# Redesigning an antibody Fv against a DUF5062 domain-containing protein

The target was a DUF5062 domain-containing protein: MSKSSKLHNEDKLVKKALEIAGKMAKMQGFDLPQSPQPVKVKAIYLFLVDAKQITPLPESKLDGANIKHRLALWIHNALPDNDPLK

The starting Fv, numbered sequentially along each chain, was: VH: QVQLPESGPRLVKPSETLSLTCSVSGESIGSGYSLFTWIRQHPGKGLEWIGNILISGSPDYSPSLKTRLTISIDTSKNQFYLRLNSATAADTAVYYCARKSRRRGGRLFSLIHLHVWGQGTTVTVSS VL: DIVMTQSPLSLPVTPGEPASISCRSSQSPLYKFGYKIYDWYLQKPGQSPQLLIYLASIRASGVPDRFSGSGSGTYFTLKISRVEAEDVGVYYCMQSYQYPRTFGQGTKVEIK

Backbone model:
Amino acid sequence: MSKSSKLHNEDKLVKKALEIAGKMAKMQGFDLPQSPQPVKVKAIYLFLVDAKQITPLPESKLDGANIKHRLALWIHNALPDNDPLK
Amino acid sequence: QVQLPESGPRLVKPSETLSLTCSVSGESIGSGYSLFTWIRQHPGKGLEWIGNILISGSPDYSPSLKTRLTISIDTSKNQFYLRLNSATAADTAVYYCARKSRRRGGRLFSLIHLHVWGQGTTVTVSS
Amino acid sequence: DIVMTQSPLSLPVTPGEPASISCRSSQSPLYKFGYKIYDWYLQKPGQSPQLLIYLASIRASGVPDRFSGSGSGTYFTLKISRVEAEDVGVYYCMQSYQYPRTFGQGTKVEIK
């Protein structure tokens, strides 16, 4: 199912998701690439799928924009209800 | 068979540097997702995490030891290292190295394909 | 620092009977990601520790299926369905969702 709409702060949510999941990936022994950013984004996505934090995208929808949206949805759900990014 | 022998001086005088080497034998350390860890166990006590390092050389340290502690890795020698400056009697312990590795890129992230501890080495800090 | 509290600290067991060890963390993880990032280790007499369970419930390679882990958030349990003589030693839980990584104080399991 594709998303119903973009989140209000989606770009900032993506940045937050990369920060938080990146720290957790390091703690679990994942040595993430620092650049280029699309490679880092893909690696964090795979980490979160592998850690069972998000469901994988279908292959037909596995692209940068859909990955970022999935990360934004993930962190949006994890943040407190009163967080400014919501 | 993968082994992680620890080596270094067993007796360290107060104020001197505690220096240990963990050698990885039986397998190269240069691939995959790996966490290389130092842990210690004081006499009659439980386990204490000291710090860890990634293949890239990015370390993390226990805050209580951070100002005295350096962990480093040399992938070409299949070794990683512990240096703890300004040793005191409170640093007397058995020191373990450990490696935890995971498959890269698999949907089975939860599978650990390698998890090994060294045999431990006793370091005594005494005058 | 996250304090991990194990119970009991000493557990005399009869072979063939079940055993249970609990571990409680002093704080909940900030994010649901951390809710299951706990390990169990066994240190047999005279040996270095070995991994039994990771991600709260997944057995490490070669660990018998009589060992099981469960829990989420702040409360975790290791169960041995039928204790064997080779299961004696000190059991440690460990959290790895927040630095510093911290172990419980240990539970000594011994045959009575």

All structures and outcomes here were computed, with predicted complexes assessed at their interface, and none was measured.

## Heavy-chain F109V

We began with heavy-chain F109V, in CDR-H3, and predicted affinity stayed about level. Phe109 had rested against the target's Gln28, Phe30, Phe47, Asp50 and Ala51, with a backbone hydrogen bond to Asp50. The smaller valine reached only Phe30 and Asp50, while heavy-chain Arg107 gained a salt bridge to target Glu59, perhaps compensating. The starting design remained the parent, our best so far.

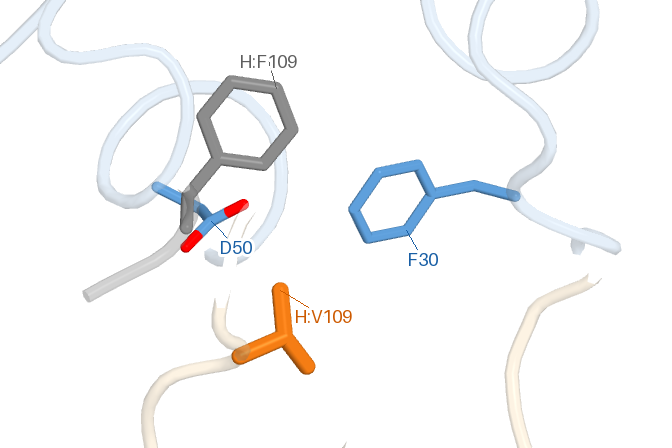
Heavy-chain F109V near target Phe30 and Asp50, with the old binder overlaid on the new pose; close-ups show old side chains in gray, new ones in orange and target residues in blue. Dashes in these pictures mark polar contacts in a single prediction; the text follows the consensus of the predictions, so the two can differ.

## Heavy-chain F109H

Heavy-chain F109H was favored by the calculation. Histidine gave up the phenylalanine's contacts and settled against a different patch of the target, made of Tyr45, Pro56 and Leu62. That suggested a repositioned loop, with the smaller, more polar ring fitting well in its new surroundings. This candidate became the parent.

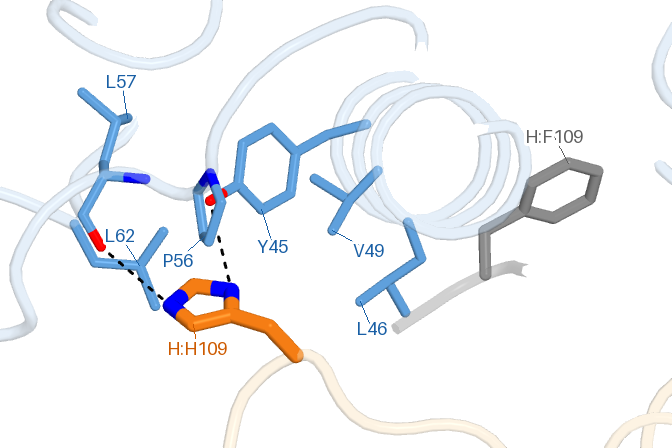
Heavy-chain F109H near target Tyr45, Pro56 and Leu62, with the old binder overlaid on the new pose.

## Heavy-chain R102I/L111M with light-chain I37L

Combining heavy-chain R102I/L111M with light-chain I37L made little difference to predicted affinity. In CDR-H3, Arg102 had formed a hydrogen bond to the target's Gln28 backbone and a salt bridge to Asp50; isoleucine kept only the packing on Phe30. Met111 retained the leucine's contacts with target Phe30 and Asp50 and added Leu46, while Leu37, in CDR-L1, sat more firmly on target Met24. Extra nonpolar contact may have balanced the lost polar bonds. We kept the parent.

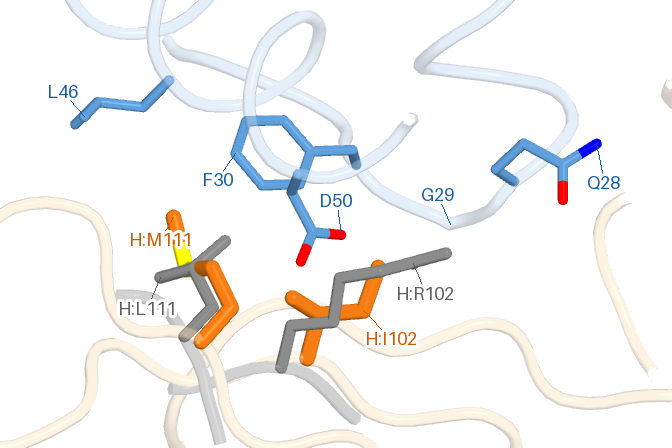
Heavy-chain R102I/L111M beside target Gln28, Phe30, Leu46 and Asp50.

## Heavy-chain R102Y/H109T with light-chain R101P

The calculation strongly disfavored heavy-chain R102Y/H109T with light-chain R101P. It produced no reliable pose, so we could consider only what had been replaced: Arg102 with its bonds to target Gln28 and Asp50, the His109 ring, and CDR-L3 Arg101, which had hydrogen-bonded to the target's Met27 backbone. Proline cannot donate that bond, and it also constrains a loop, but no single change could be blamed. The parent stood.

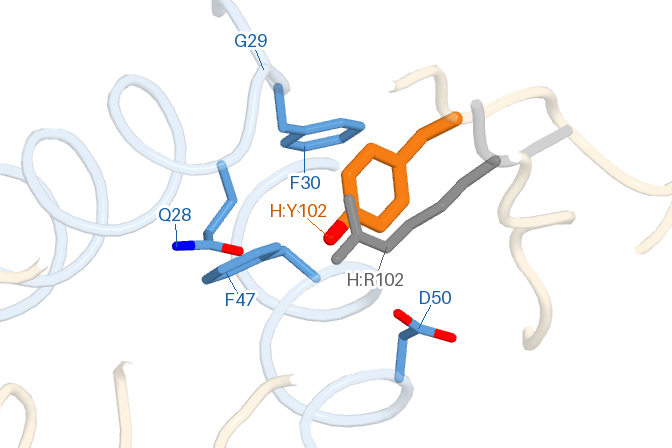
Heavy-chain R102Y, with target Gln28, Phe30 and Asp50 among the residues drawn.

## Heavy-chain S110R with light-chain I58Y/Y97F

Predicted affinity rose with heavy-chain S110R and light-chain I58Y/Y97F. The changed residues themselves explained little. Position 110, in CDR-H3, had no stable target contact before or after; position 58, in CDR-L2, still lay against target Lys52; and position 97, in CDR-L3, still just grazed Met24 and Met27.

Elsewhere, heavy-chain Tyr33 and Leu111 picked up target Leu46, and light-chain Leu55 reached Lys52, so the benefit may have been indirect. All three changes were carried forward.

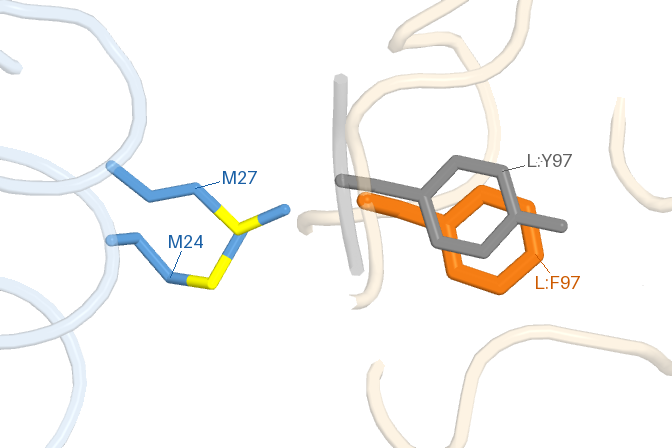
Light-chain Y97F near target Met24 and Met27.

## Heavy-chain Y33M/L35T/L54Q

With heavy-chain Y33M/L35T/L54Q, predicted affinity fell sharply. In CDR-H1, Met33 kept target Phe30 but lost Leu46, while Thr35 stayed on Gly29 and added a hydrogen bond to its backbone. In CDR-H2, Gln54 traded the leucine's packing against target Lys26, Gly29 and Asp31 for a hydrogen bond to the Lys26 backbone.

Nearby, heavy-chain Ser34 and Ser56 lost their backbone hydrogen bonds to target Gly29 and Asp31, respectively. The new polar side chains had found partners, but apparently at the cost of a close fit along this target loop. We set the candidate aside.

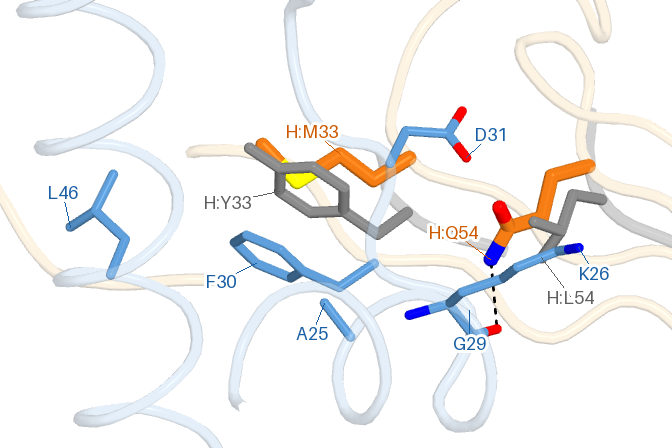
Heavy-chain Y33M/L54Q around target Lys26, Gly29, Phe30, Asp31 and Leu46.

## Light-chain I37F

Light-chain I37F left predicted affinity essentially unchanged. Isoleucine had touched target Met24, and the larger ring extended to Gln28, Phe47 and Ala51 as well. Heavy-chain Lys100 also gained a hydrogen bond to Gln28. However, heavy-chain Leu111 lost target Leu46 and light-chain Leu55 lost Lys52, so filling one space seemed to loosen others. The change was not retained here.

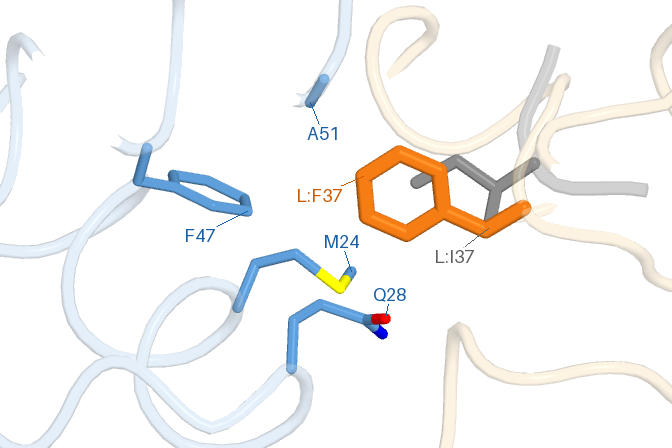
Light-chain I37F among target Met24, Gln28, Phe47 and Ala51.

## Light-chain L30P/Y35P

The CDR-L1 pair, light-chain L30P/Y35P, was favored by the calculation. Position 30 only brushed target Pro80, before and after. Tyr35 had made no lasting contact, whereas Pro35 nestled against target Met24, Ala51 and Gln53, and light-chain Lys32 gained a salt bridge to Asp81.

There were losses too: heavy-chain Tyr33 shifted from target Leu46 to Ala43, heavy-chain Leu111 left Leu46, and light-chain Phe33 left Gln53. Proline restricts the backbone, so the pair may have held the loop in a shape suited to this surface. Both entered the parent.

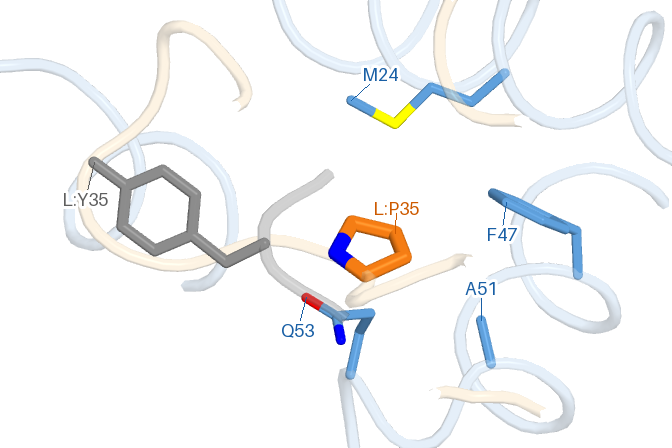
Light-chain Y35P near target Met24, Ala51 and Gln53, with the old binder overlaid on the new pose.

## Heavy-chain S34I/L35K

Heavy-chain S34I/L35K, in CDR-H1, brought a large fall in predicted affinity. Ser34 had bonded backbone to backbone with target Gly29, which isoleucine scarcely reached. Lys35 kept the packing on Gly29 and added a hydrogen bond to the target's Met27 backbone, while heavy-chain Tyr33 lost Ala43.

As in the Y33M/L35T/L54Q candidate, a new bond at position 35 accompanied loss of the backbone pairing. Glycine permits a very close approach, which a branched or charged neighbor may have disrupted. The parent was kept.

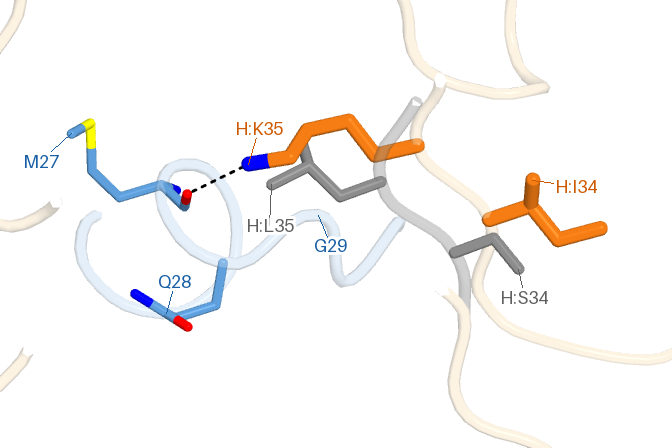
Heavy-chain S34I/L35K beside target Met27, Gln28 and Gly29.

## Heavy-chain R102Y/H113R with light-chain I37F

For heavy-chain R102Y/H113R with light-chain I37F, predicted affinity rose. Tyr102 preserved the hydrogen bond to the target's Gln28 backbone and lay against Gln28, Phe30 and Asp50. The salt bridge to Asp50 passed from position 102 to Arg113, also in CDR-H3, where histidine had offered a hydrogen bond. Phe37 added target Phe47 to the existing Gln28 contact, and heavy-chain Leu35 and Lys100 also engaged Gln28.

The combination seemed to enclose Gln28 better while keeping Asp50 paired. I37F alone had been neutral in an earlier parent, and R102Y had appeared in a strongly disfavored set, so context evidently mattered. This candidate became the parent.

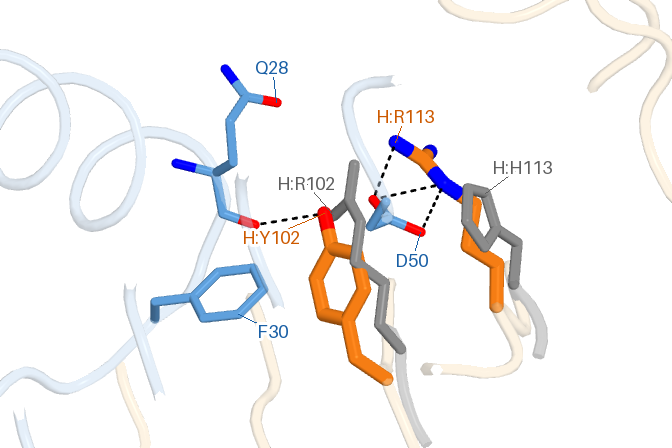
Heavy-chain R102Y/H113R with target Gln28, Phe30 and Asp50.

## Heavy-chain Y102F with light-chain Y31K

The calculation was largely indifferent to heavy-chain Y102F with light-chain Y31K. Lacking the hydroxyl, Phe102 lost both the hydrogen bond and the packing at target Gln28, but stayed on Phe30 and Asp50. In CDR-L1, Lys31 touched target Ile20 where tyrosine had touched Met24. The hydrogen bond therefore looked dispensable in this setting. Neither change was adopted.

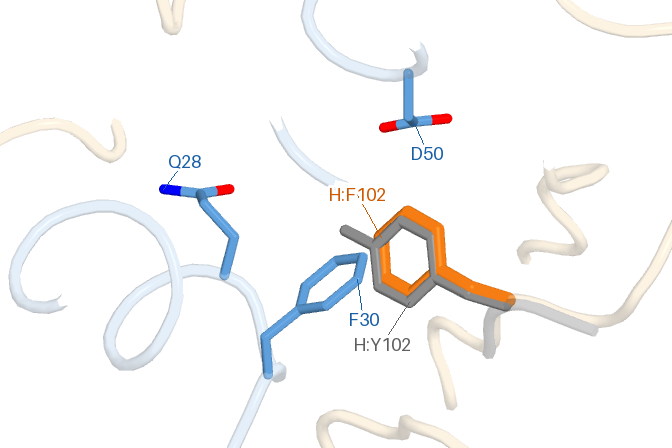
Heavy-chain Y102F with target Gln28, Phe30 and Asp50.

## Heavy-chain Y33R/R113T

Predicted affinity held roughly steady with heavy-chain Y33R/R113T. Arg33 packed against target Phe30 as tyrosine had, and added a hydrogen bond to the Asp31 backbone, although heavy-chain Ser56 lost its bonds to that residue. The short, neutral Thr113 gave up the salt bridge and hardly reached target Asp50, which heavy-chain Leu111 now touched. The contacts did not fully explain why these losses cost so little. We stayed with the parent.

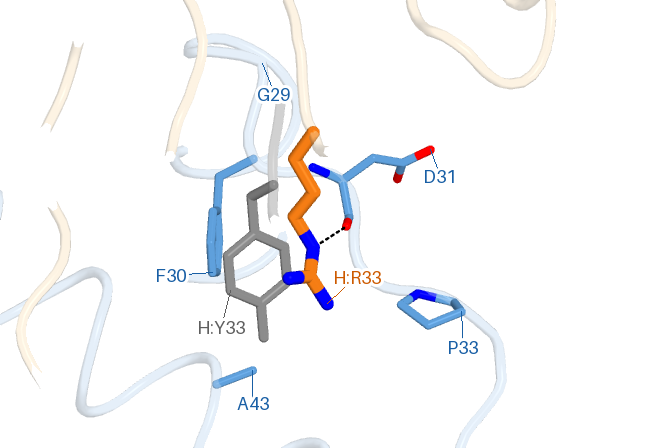
Heavy-chain Y33R near target Gly29, Phe30 and Asp31.

## Heavy-chain Y102D/R107G with light-chain S96G

Heavy-chain Y102D/R107G with light-chain S96G was heavily disfavored by the calculation. Asp102 held none of the tyrosine's contacts with target Gln28, Phe30 and Asp50. Heavy-chain Leu35 also lost Gln28, and Leu111 lost Leu46. Position 107, in CDR-H3, had no stable contact either way, and Gly96, in CDR-L3, kept its backbone hydrogen bond to Gln28.

A short, acidic side chain near target Asp50 was a plausible culprit, though the glycines could also have loosened their loops. The candidate was dropped.

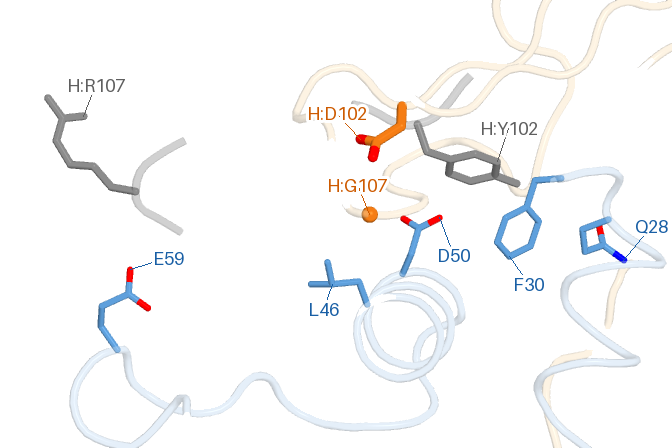
Heavy-chain Y102D/R107G, with target Gln28, Phe30, Asp50 and Glu59.

## Heavy-chain R110F

Heavy-chain R110F produced no clear shift in predicted affinity. In the current parent, Arg110 leaned on target Pro56; phenylalanine instead skimmed Leu46 and Val49. The ring apparently found no snug hydrophobic site, and arginine stayed.

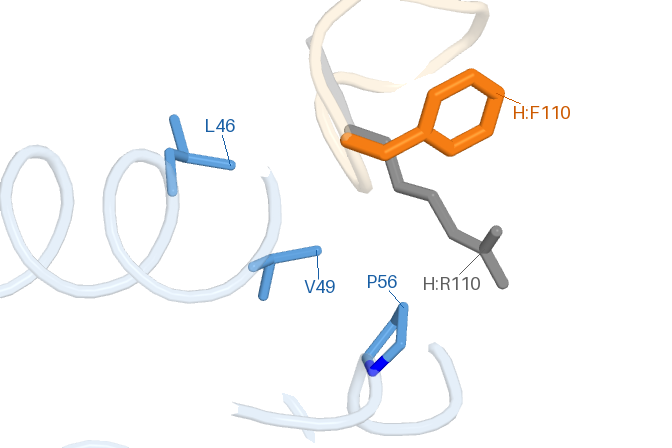
Heavy-chain R110F near target Leu46, Val49 and Pro56.

## Heavy-chain L108V

After heavy-chain L108V, in CDR-H3, predicted affinity was much the same. Leucine had only grazed target Glu59, and valine made no persistent contact, so there was probably little to lose. The parent was unchanged.

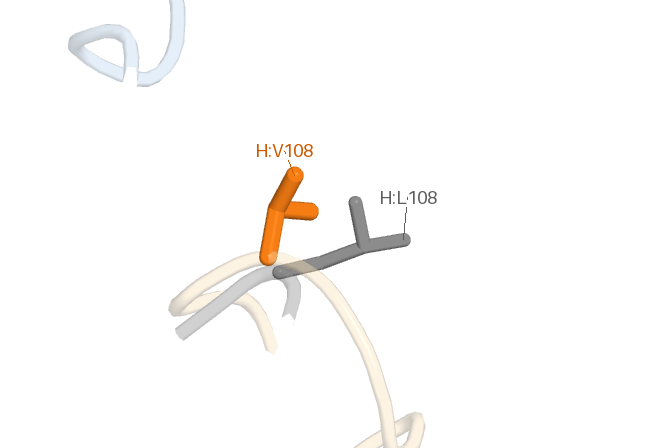
Heavy-chain L108V, with no target residue close enough to be drawn.

## What the predictions favored at this target

The best design overall carried heavy-chain R102Y/F109H/S110R/H113R and light-chain L30P/Y35P/I37F/I58Y/Y97F. The calculation favored it greatly over the start, and its interface was predicted with confidence.

Its sequence was: VH: QVQLPESGPRLVKPSETLSLTCSVSGESIGSGYSLFTWIRQHPGKGLEWIGNILISGSPDYSPSLKTRLTISIDTSKNQFYLRLNSATAADTAVYYCARKSYRRGGRLHRLIRLHVWGQGTTVTVSS VL: DIVMTQSPLSLPVTPGEPASISCRSSQSPPYKFGPKFYDWYLQKPGQSPQLLIYLASYRASGVPDRFSGSGSGTYFTLKISRVEAEDVGVYYCMQSFQYPRTFGQGTKVEIK

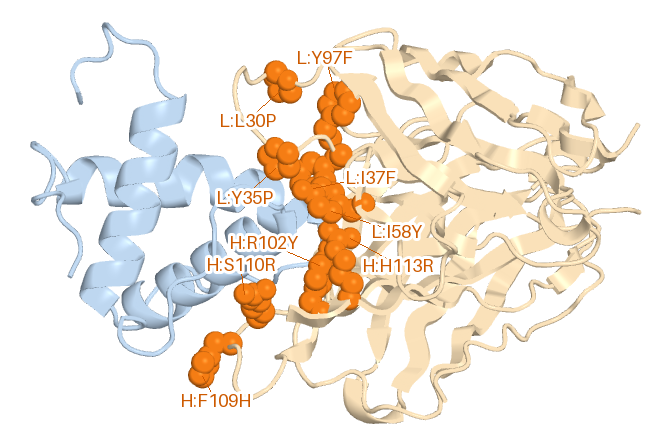
The whole final complex, with the target in pale blue, the binder in pale orange and side chains that differ from the start as orange spheres.

The predictions favored a close fit along the target's Lys26 to Asp31 stretch. On the heavy chain, that meant a small Ser34 pairing with the Gly29 backbone, leucines at 35 and 54, and Ile55 and Ser56 bonding to Asp31. Light-chain Tyr99 and Arg101 held target Met27, although neither was tested alone.

Around target Gln28, Phe30 and Asp50, they favored a sizeable residue at heavy-chain 102: tyrosine worked alongside Arg113 and light-chain Phe37, while phenylalanine, arginine and isoleucine were tolerated in their own contexts. The salt bridge to Asp50 appeared optional. Histidine at heavy-chain 109 was the only change favored in isolation. Light-chain prolines at 30 and 35 were favored together, with Pro35 covering target Met24, Ala51 and Gln53. Heavy-chain 108 and 110 accepted the substitutions tried.

The changes to avoid came from disfavored combinations, so each remained a suspect only: aspartate at heavy-chain 102, threonine at heavy-chain 109 together with proline at light-chain 101, and bulkier or more polar replacements at heavy-chain 34, 35 and 54. Above all, the predictions favored preserving the backbone pairing with target Gly29 over adding side-chain hydrogen bonds beside it.